The target is a DUF4911 domain-containing protein from Desulfobacterales.

Target sequence, possibly one domain of the protein: MNTVRQYYRVDRHRINMVRFIFEAYEGVAVVTTLDAARGSIVLAVAPGCTETARMVMNDLGRHFLIEPCSAPVKVESNSNEADND

Starting nanobody, numbered sequentially along the chain: QVQLVESGGALVQPGGSLRLSCAASGFTFHVLIERWYRQAPGKEREWVAGILVAVNLIKYEDSVKGRFTISRDDARNTVYLQMNSLKPEDTAVYYCAKAAIDGSGRGYDYWGQGTQVTVSS

Folding the sequences together gives this model.
């Protein structure tokens, strides 16, 4: 049994809001920050919760920048390239 | 200024029912999560029930499943907790909380002052 990973780029000032949502409502996803400066995060989505997680992120995206993205290209840690529009 | 006001707390006998209400007394931003918590004397505050509004996903703490029902009335900006088959263990101050977001993406966490529920003979 494997979690499904969903990658996003979000407004870097709102990462804590995304984490709060999934921490306050356990059992859907665990949020990991990949690059705080760029707003890169990944959701480790529980089995059966893929659509729930997507709908939550779509709802949040009405209020601040959220872009679904592909898994990051493998790079050394601490990538500092700005990618926020 | 947003104020959350809980109401409906009372003294009831075991097996009884109560309906708690949580009303906002002002403008609230877009609500993301509706929650109820409770705190018994000498214990930590514990999560009781919640609604993840975007997908209307409802969860309950295990000890209240099948007895409590959380719901919301969007038109009245009110959240309810219907409590059936009450037990002495349910005695606590019950708090509602709302996580909300404004048009710029800033988050807010609103809390009420609580309403006392006492279950005893």
């Amino acid at each position: 049994m494997n979690t499904v990973r969903q990658y996003y780029r979000v407004d870097r000032h709102r990462i804590n809001m995304v984490r709060f949502i999934f921490e306050a409502y356990e059992g859907v996803a665990v949020v990991t920050t990949l690059d705080a400066a760029r707003g890169s995060i990944v959701l480790a989505v529980a089995p059966g919760c893929t659509e729930t997680a997507r709908m939550v992120m779509n709802d949040l995206g009405r209020h601040f920048l959220i872009e679904p993205c592909s898994a990051p290209v493998k790079v050394e840690s601490n990538s500092n390239e700005a990618d926020n529009d | 200024q947003v104020q959350l006001v809980e109401s409906g707390g009372a003294l009831v006998q075991p097996g009884g029912s109560l309906r708690l209400s949580c009303a906002a007394s002002g403008f609230t931003f877009h609500v993301l999560i509706e929650r109820w918590y409770r705190q018994a004397p000498g214990k930590e505050r514990e999560w009781v029930a919640g609604i993840l509004v975007a997908v209307n996903l409802i969860k309950y703490e295990d000890s209240v499943k099948g007895r409590f029902t959380i719901s919301r009335d969007d038109a009245r900006n009110t959240v309810y907790l219907q409590m059936n088959s009450l037990k002495p263990e349910d005695t606590a101050v019950y708090y509602c909380a709302k996580a909300a977001i404004d048009g710029s993406g800033r988050g807010y966490d609103y809390w009420g002052q609580g309403t006392q529920v006492t279950v005893s003979s």

Every structure and outcome below is computed, and none has been confirmed by experiment.

The first trial is Ala99→Phe in the binder's CDR3, where alanine rests against the target's helical Phe20. Relative to the starting design, the variant is predicted to bind worse. It has no reliable placement on the target, so its contacts are unknown. A plausible reason is that a space suited to a methyl group cannot take a whole aromatic ring.

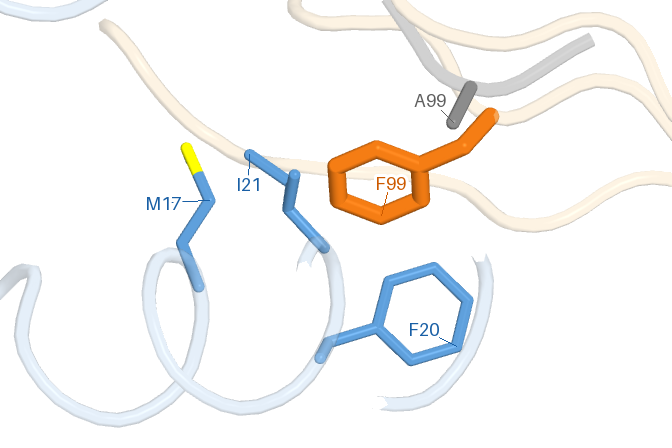
Ala99→Phe, with the old side chain in gray, the new one in orange, and target Met17, Phe20 and Ile21 in blue. Only one of the repeated predictions is pictured each time, with dashes for its possible hydrogen bonds; the description keeps to bonds found in a majority of the models.

Next comes Ile33→Trp in CDR1, replacing a side chain that lies against target Ile21 and Ala24. With this change, the modelled association seems to deteriorate. No dependable binding geometry emerges. Both residues are hydrophobic, so the likelier problem is fitting a broad, rigid indole against this helical surface.

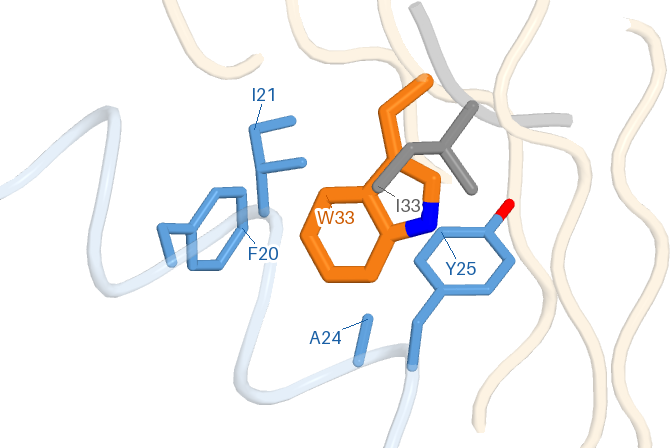
Ile33→Trp beside target Phe20, Ile21, Ala24 and Tyr25.

Lys59→Asn alters a CDR2 residue facing a target loop. The lysine packs against Tyr25, makes a backbone hydrogen bond with it, and also hydrogen-bonds to the backbone of Glu26. Swapped into the best design so far, the change impairs predicted binding. The binder's position becomes uncertain. Asparagine can form hydrogen bonds, but it may lack the reach and the long hydrocarbon stem that lysine offers this loop.

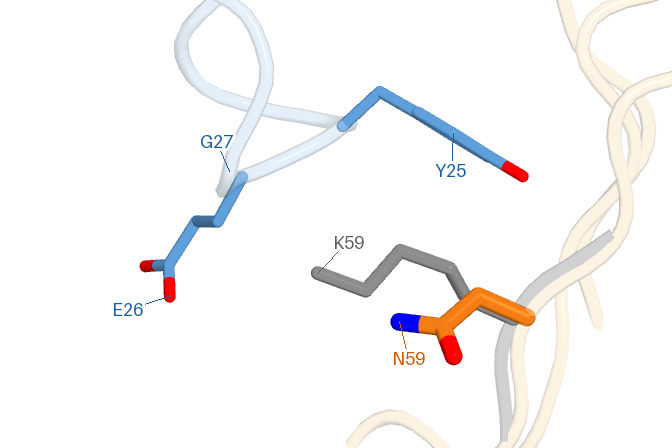
Lys59→Asn, laid onto the earlier design's pose, with target Tyr25, Glu26 and Gly27.

Arg35→Ile changes a CDR1 residue that has no consistent contact with the target. Compared with the best design so far, this variant is expected to bind worse. It cannot be placed with confidence, and the old contacts do not explain the loss.

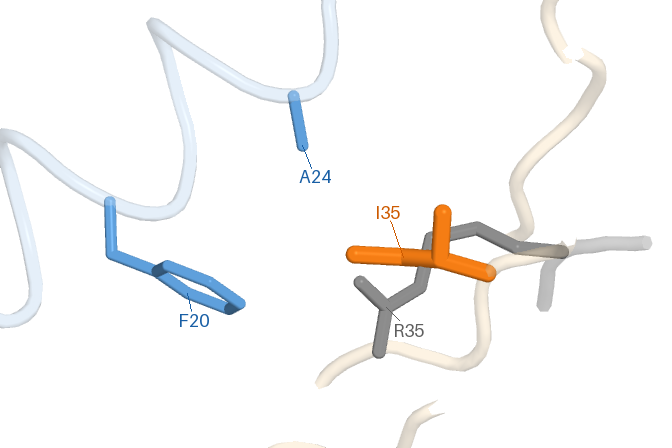
Arg35→Ile near target Phe20 and Ala24.

Asp102→Arg reverses a charge in CDR3, where the aspartate only grazes target His63. The computed association appears to weaken, and no well-defined complex results. So faint a contact explains little, although the new charge or added length might disturb the binder's loop.

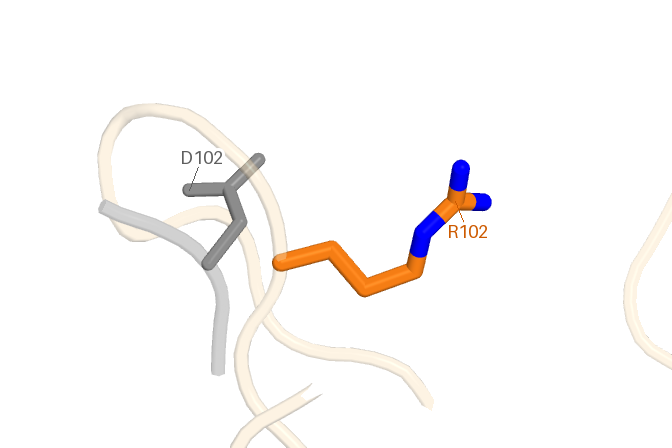
Asp102→Arg, with no target residue close enough to be drawn.

His30→Ala replaces a CDR1 ring that hydrogen-bonds to target Asp59 and leans on His63. Introduced into the best design so far, it reduces predicted binding. The arrangement of the two chains is left unresolved. Histidine probably matters because it combines a polar group with a flat packing surface, and alanine's side chain offers neither.

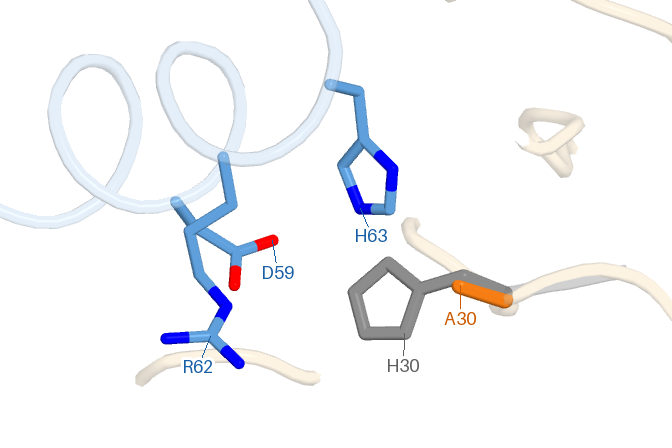
His30→Ala beside target Asp59, Arg62 and His63.

Lys59→Phe returns to the CDR2 lysine that lies along target Tyr25 and bonds to the backbone of Glu26. Relative to the best design so far, the prediction is for poorer binding. There is no trustworthy pose to inspect. Phenylalanine offers packing surface without a side-chain hydrogen bond donor, while asparagine offers a donor with little reach. Together they suggest that this site prefers a long, flexible chain with a polar, perhaps positively charged, tip.

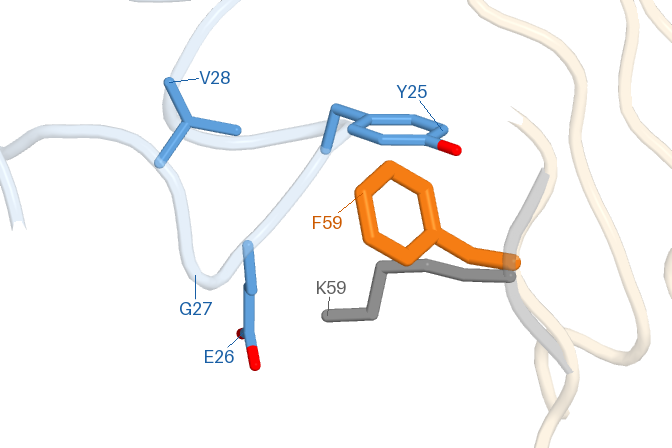
Lys59→Phe, laid onto the earlier design's pose, with target Tyr25, Glu26, Gly27 and Val28.

His30→Pro revisits the CDR1 histidine that engages target Asp59 and His63. With proline here, the modelled association seems to decline, and the binder finds no convincing position. As with alanine, losing the imidazole is a likely cause, and proline may also constrain the loop unfavorably.

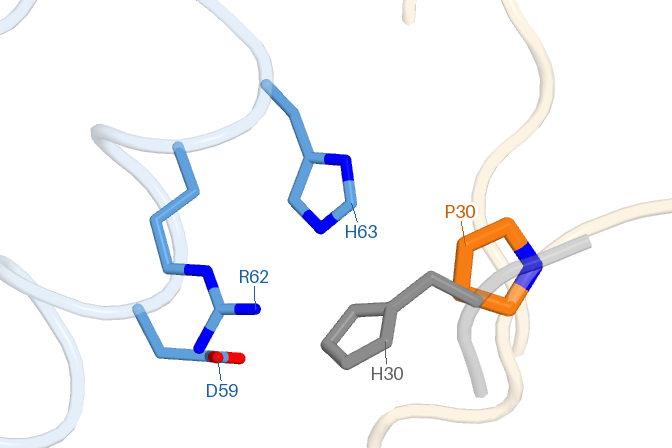
His30→Pro beside target Asp59, Arg62 and His63.

Val55→Ile adds a carbon to a CDR2 side chain nestled against the target's helical Thr52 and Met55. Placed in the best design so far, it impairs computed binding. The resulting complex is too uncertain to yield contacts. Valine may already fill the available space, in which case even a conservative change could crowd the helix.

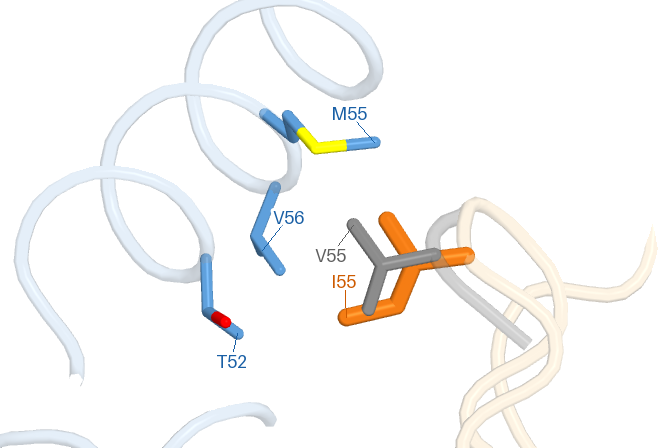
Val55→Ile beside target Thr52, Met55 and Val56.

Gly107→Lys puts a long, charged side chain where CDR3 just brushes target Met17. Against the best design so far, it is predicted to bind less well. No clear docking arrangement appears. The loop may need glycine's backbone freedom, or lysine may sit poorly beside the nonpolar methionine.

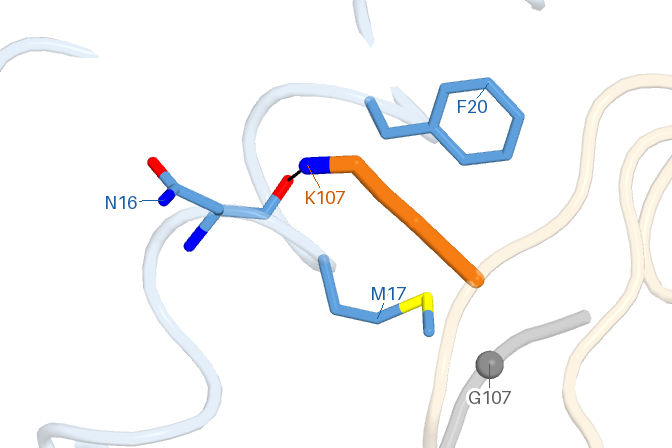
Gly107→Lys near target Asn16, Met17 and Phe20.

Gly50→Tyr adds a ring in CDR2, at a glycine in marginal contact with target Tyr25. The predicted association seems to suffer, and the binding mode is again in doubt. One reading is that glycine leaves room for the target's tyrosine, and a large side chain competes for that room.

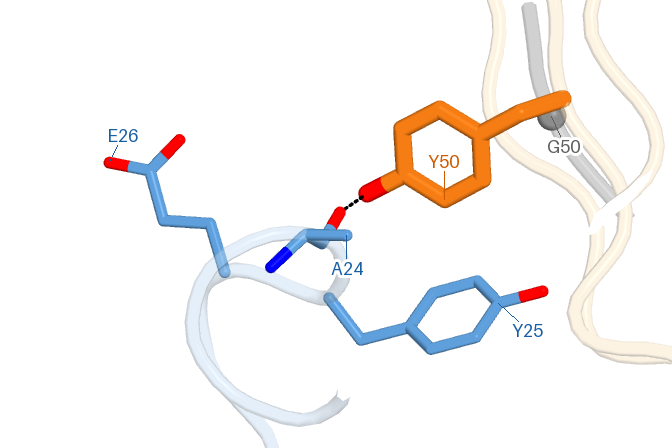
Gly50→Tyr near target Ala24, Tyr25 and Glu26.

Gly103→Lys replaces a CDR3 glycine that scarcely reaches target His63. Swapped into the best design so far, it leaves predicted binding about the same. The lysine makes no lasting target contact and may simply face solvent. Binder Ser104 loses its backbone hydrogen bond to target Arg14, which suggests that this bond is dispensable here. The change is not kept, so the starting design remains the best so far.

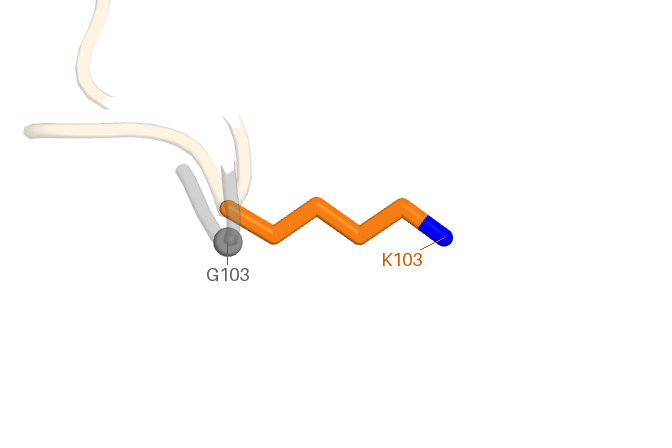
Gly103→Lys, with the old binder laid onto the new pose and no target residue close enough to be drawn.

Asp109→Glu lengthens a CDR3 side chain that sits against target Phe20. Relative to the best design so far, the variant is expected to bind worse. Its location on the target cannot be pinned down. The charge is unchanged, so the likely cause is geometric: the extra methylene may crowd the target's ring or move the carboxylate out of a favorable position.

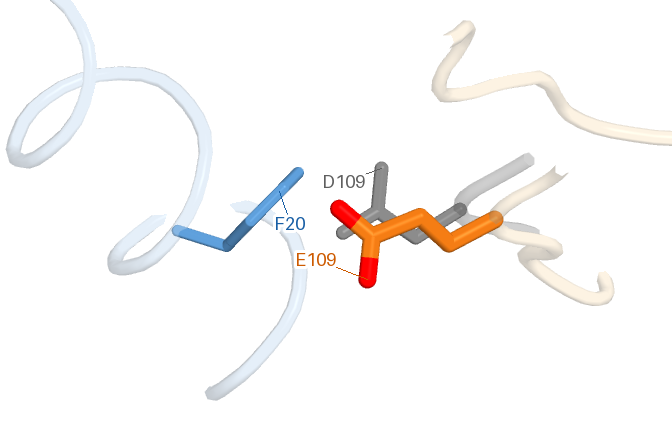
Asp109→Glu beside target Phe20.

Gly105→Pro changes a CDR3 glycine whose backbone hydrogen-bonds to target Arg14. With this change, the modelled association seems to improve. Proline itself only skims Arg14, but binder Tyr108 gains packing against target Met17 and Phe20. Because proline restricts backbone rotation, it may favor a loop shape that presents the tyrosine to these hydrophobic residues. The effect of a change can thus appear some way from the changed residue. Pro105 is carried forward, and this variant is now the best design so far.

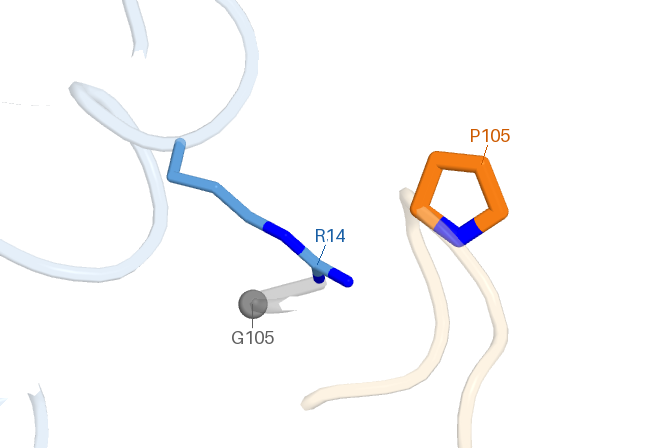
Gly105→Pro, with the old binder laid onto the new pose, near target Arg14.

Tyr108→Arg replaces that CDR3 tyrosine, which now lies across target Asn16, Met17 and Phe20. Swapped into the best design so far, it impairs predicted binding. The arginine keeps no consistent contact with the target. Binder Pro105 gains a backbone hydrogen bond to target Arg14, while binder His30 loses its packing against target Asp59. A flexible, charged side chain is probably a poor substitute for a ring on this largely nonpolar patch. Tyr108 stays.

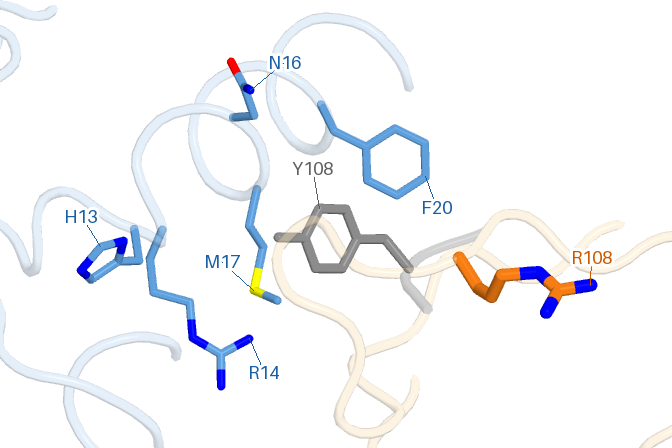
Tyr108→Arg near target His13, Arg14, Asn16, Met17 and Phe20.

His30→Ala is tried again, now alongside Pro105. Here the CDR1 histidine hydrogen-bonds to target Asp59 and packs against both Asp59 and His63. Relative to the best design so far, the variant is predicted to bind far worse. Alanine still touches His63, but the contacts with Asp59 disappear, and binder Tyr108 no longer rests on target Phe20. The histidine may therefore anchor the binder in a way that supports other parts of the interface. His30 stays.

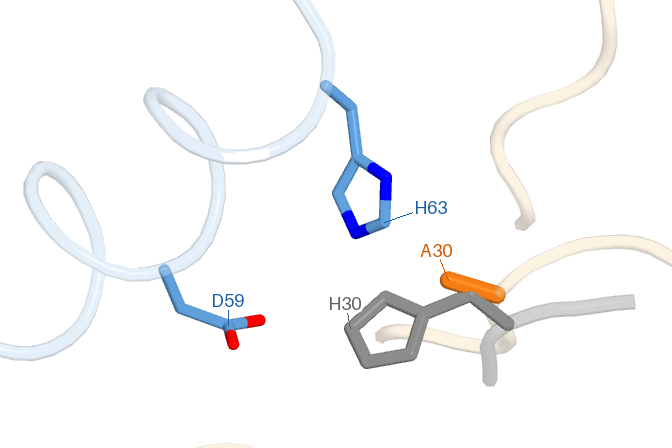
His30→Ala beside target Asp59 and His63.

Ile33→Leu moves the branch point of a CDR1 side chain that now contacts target Ile21, Ala24 and Tyr25. With leucine, the computed association seems to improve. The new residue packs against Ile21 and Tyr25 but no longer against Ala24, so the contacts alone do not explain the gain. Taken with the earlier tryptophan, this suggests a site suited to a medium aliphatic side chain, where leucine's shape may fit with less strain. Leu33 is kept.

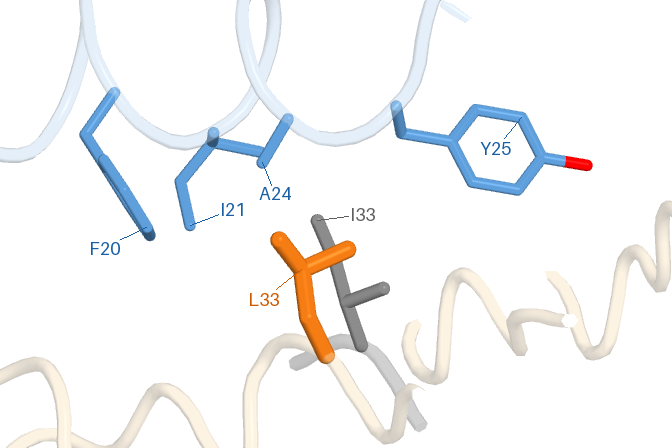
Ile33→Leu beside target Phe20, Ile21, Ala24 and Tyr25.

The best design overall carries Ile33→Leu + Gly105→Pro. It is predicted to bind far better than the starting nanobody, with moderate confidence in the modelled interface.

Final sequence: QVQLVESGGALVQPGGSLRLSCAASGFTFHVLLERWYRQAPGKEREWVAGILVAVNLIKYEDSVKGRFTISRDDARNTVYLQMNSLKPEDTAVYYCAKAAIDGSPRGYDYWGQGTQVTVSS

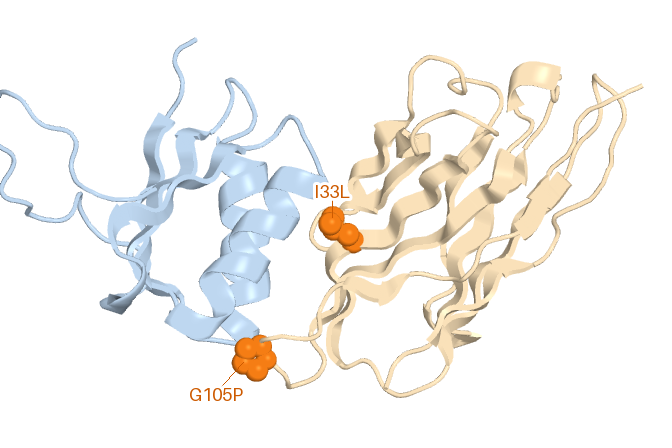
The final complex, with the target in pale blue, the binder in pale orange, and the side chains from Ile33→Leu + Gly105→Pro as orange spheres.

For this target, the predictions favor closely fitted hydrophobic packing on the helices, supported by specific polar contacts. Binder Leu32 and Leu33 cover target Ile21, with leucine preferred at position 33. Around target Met17 and Phe20, the favored binder residues are a small Ala99, an aromatic Tyr108 and a short Asp109, with Pro105 probably shaping their loop. Binder Leu52, Ala54, Val55 and Ile101 extend the nonpolar contact along the target from Thr52 to Phe64, though of these only Val55 is varied. The key polar positions are binder His30, whose ring engages target Asp59 and His63, and binder Lys59, whose long chain reaches target Tyr25 and Glu26.

The predictions argue against replacing those polar anchors, putting arginine at binder position 108, or adding bulk at positions 33, 50, 55, 99, 107 and 109. They also favor keeping binder Arg35, which packs against target Phe20 in the final design, and Asp102: a residue with little apparent contact is not necessarily free to change.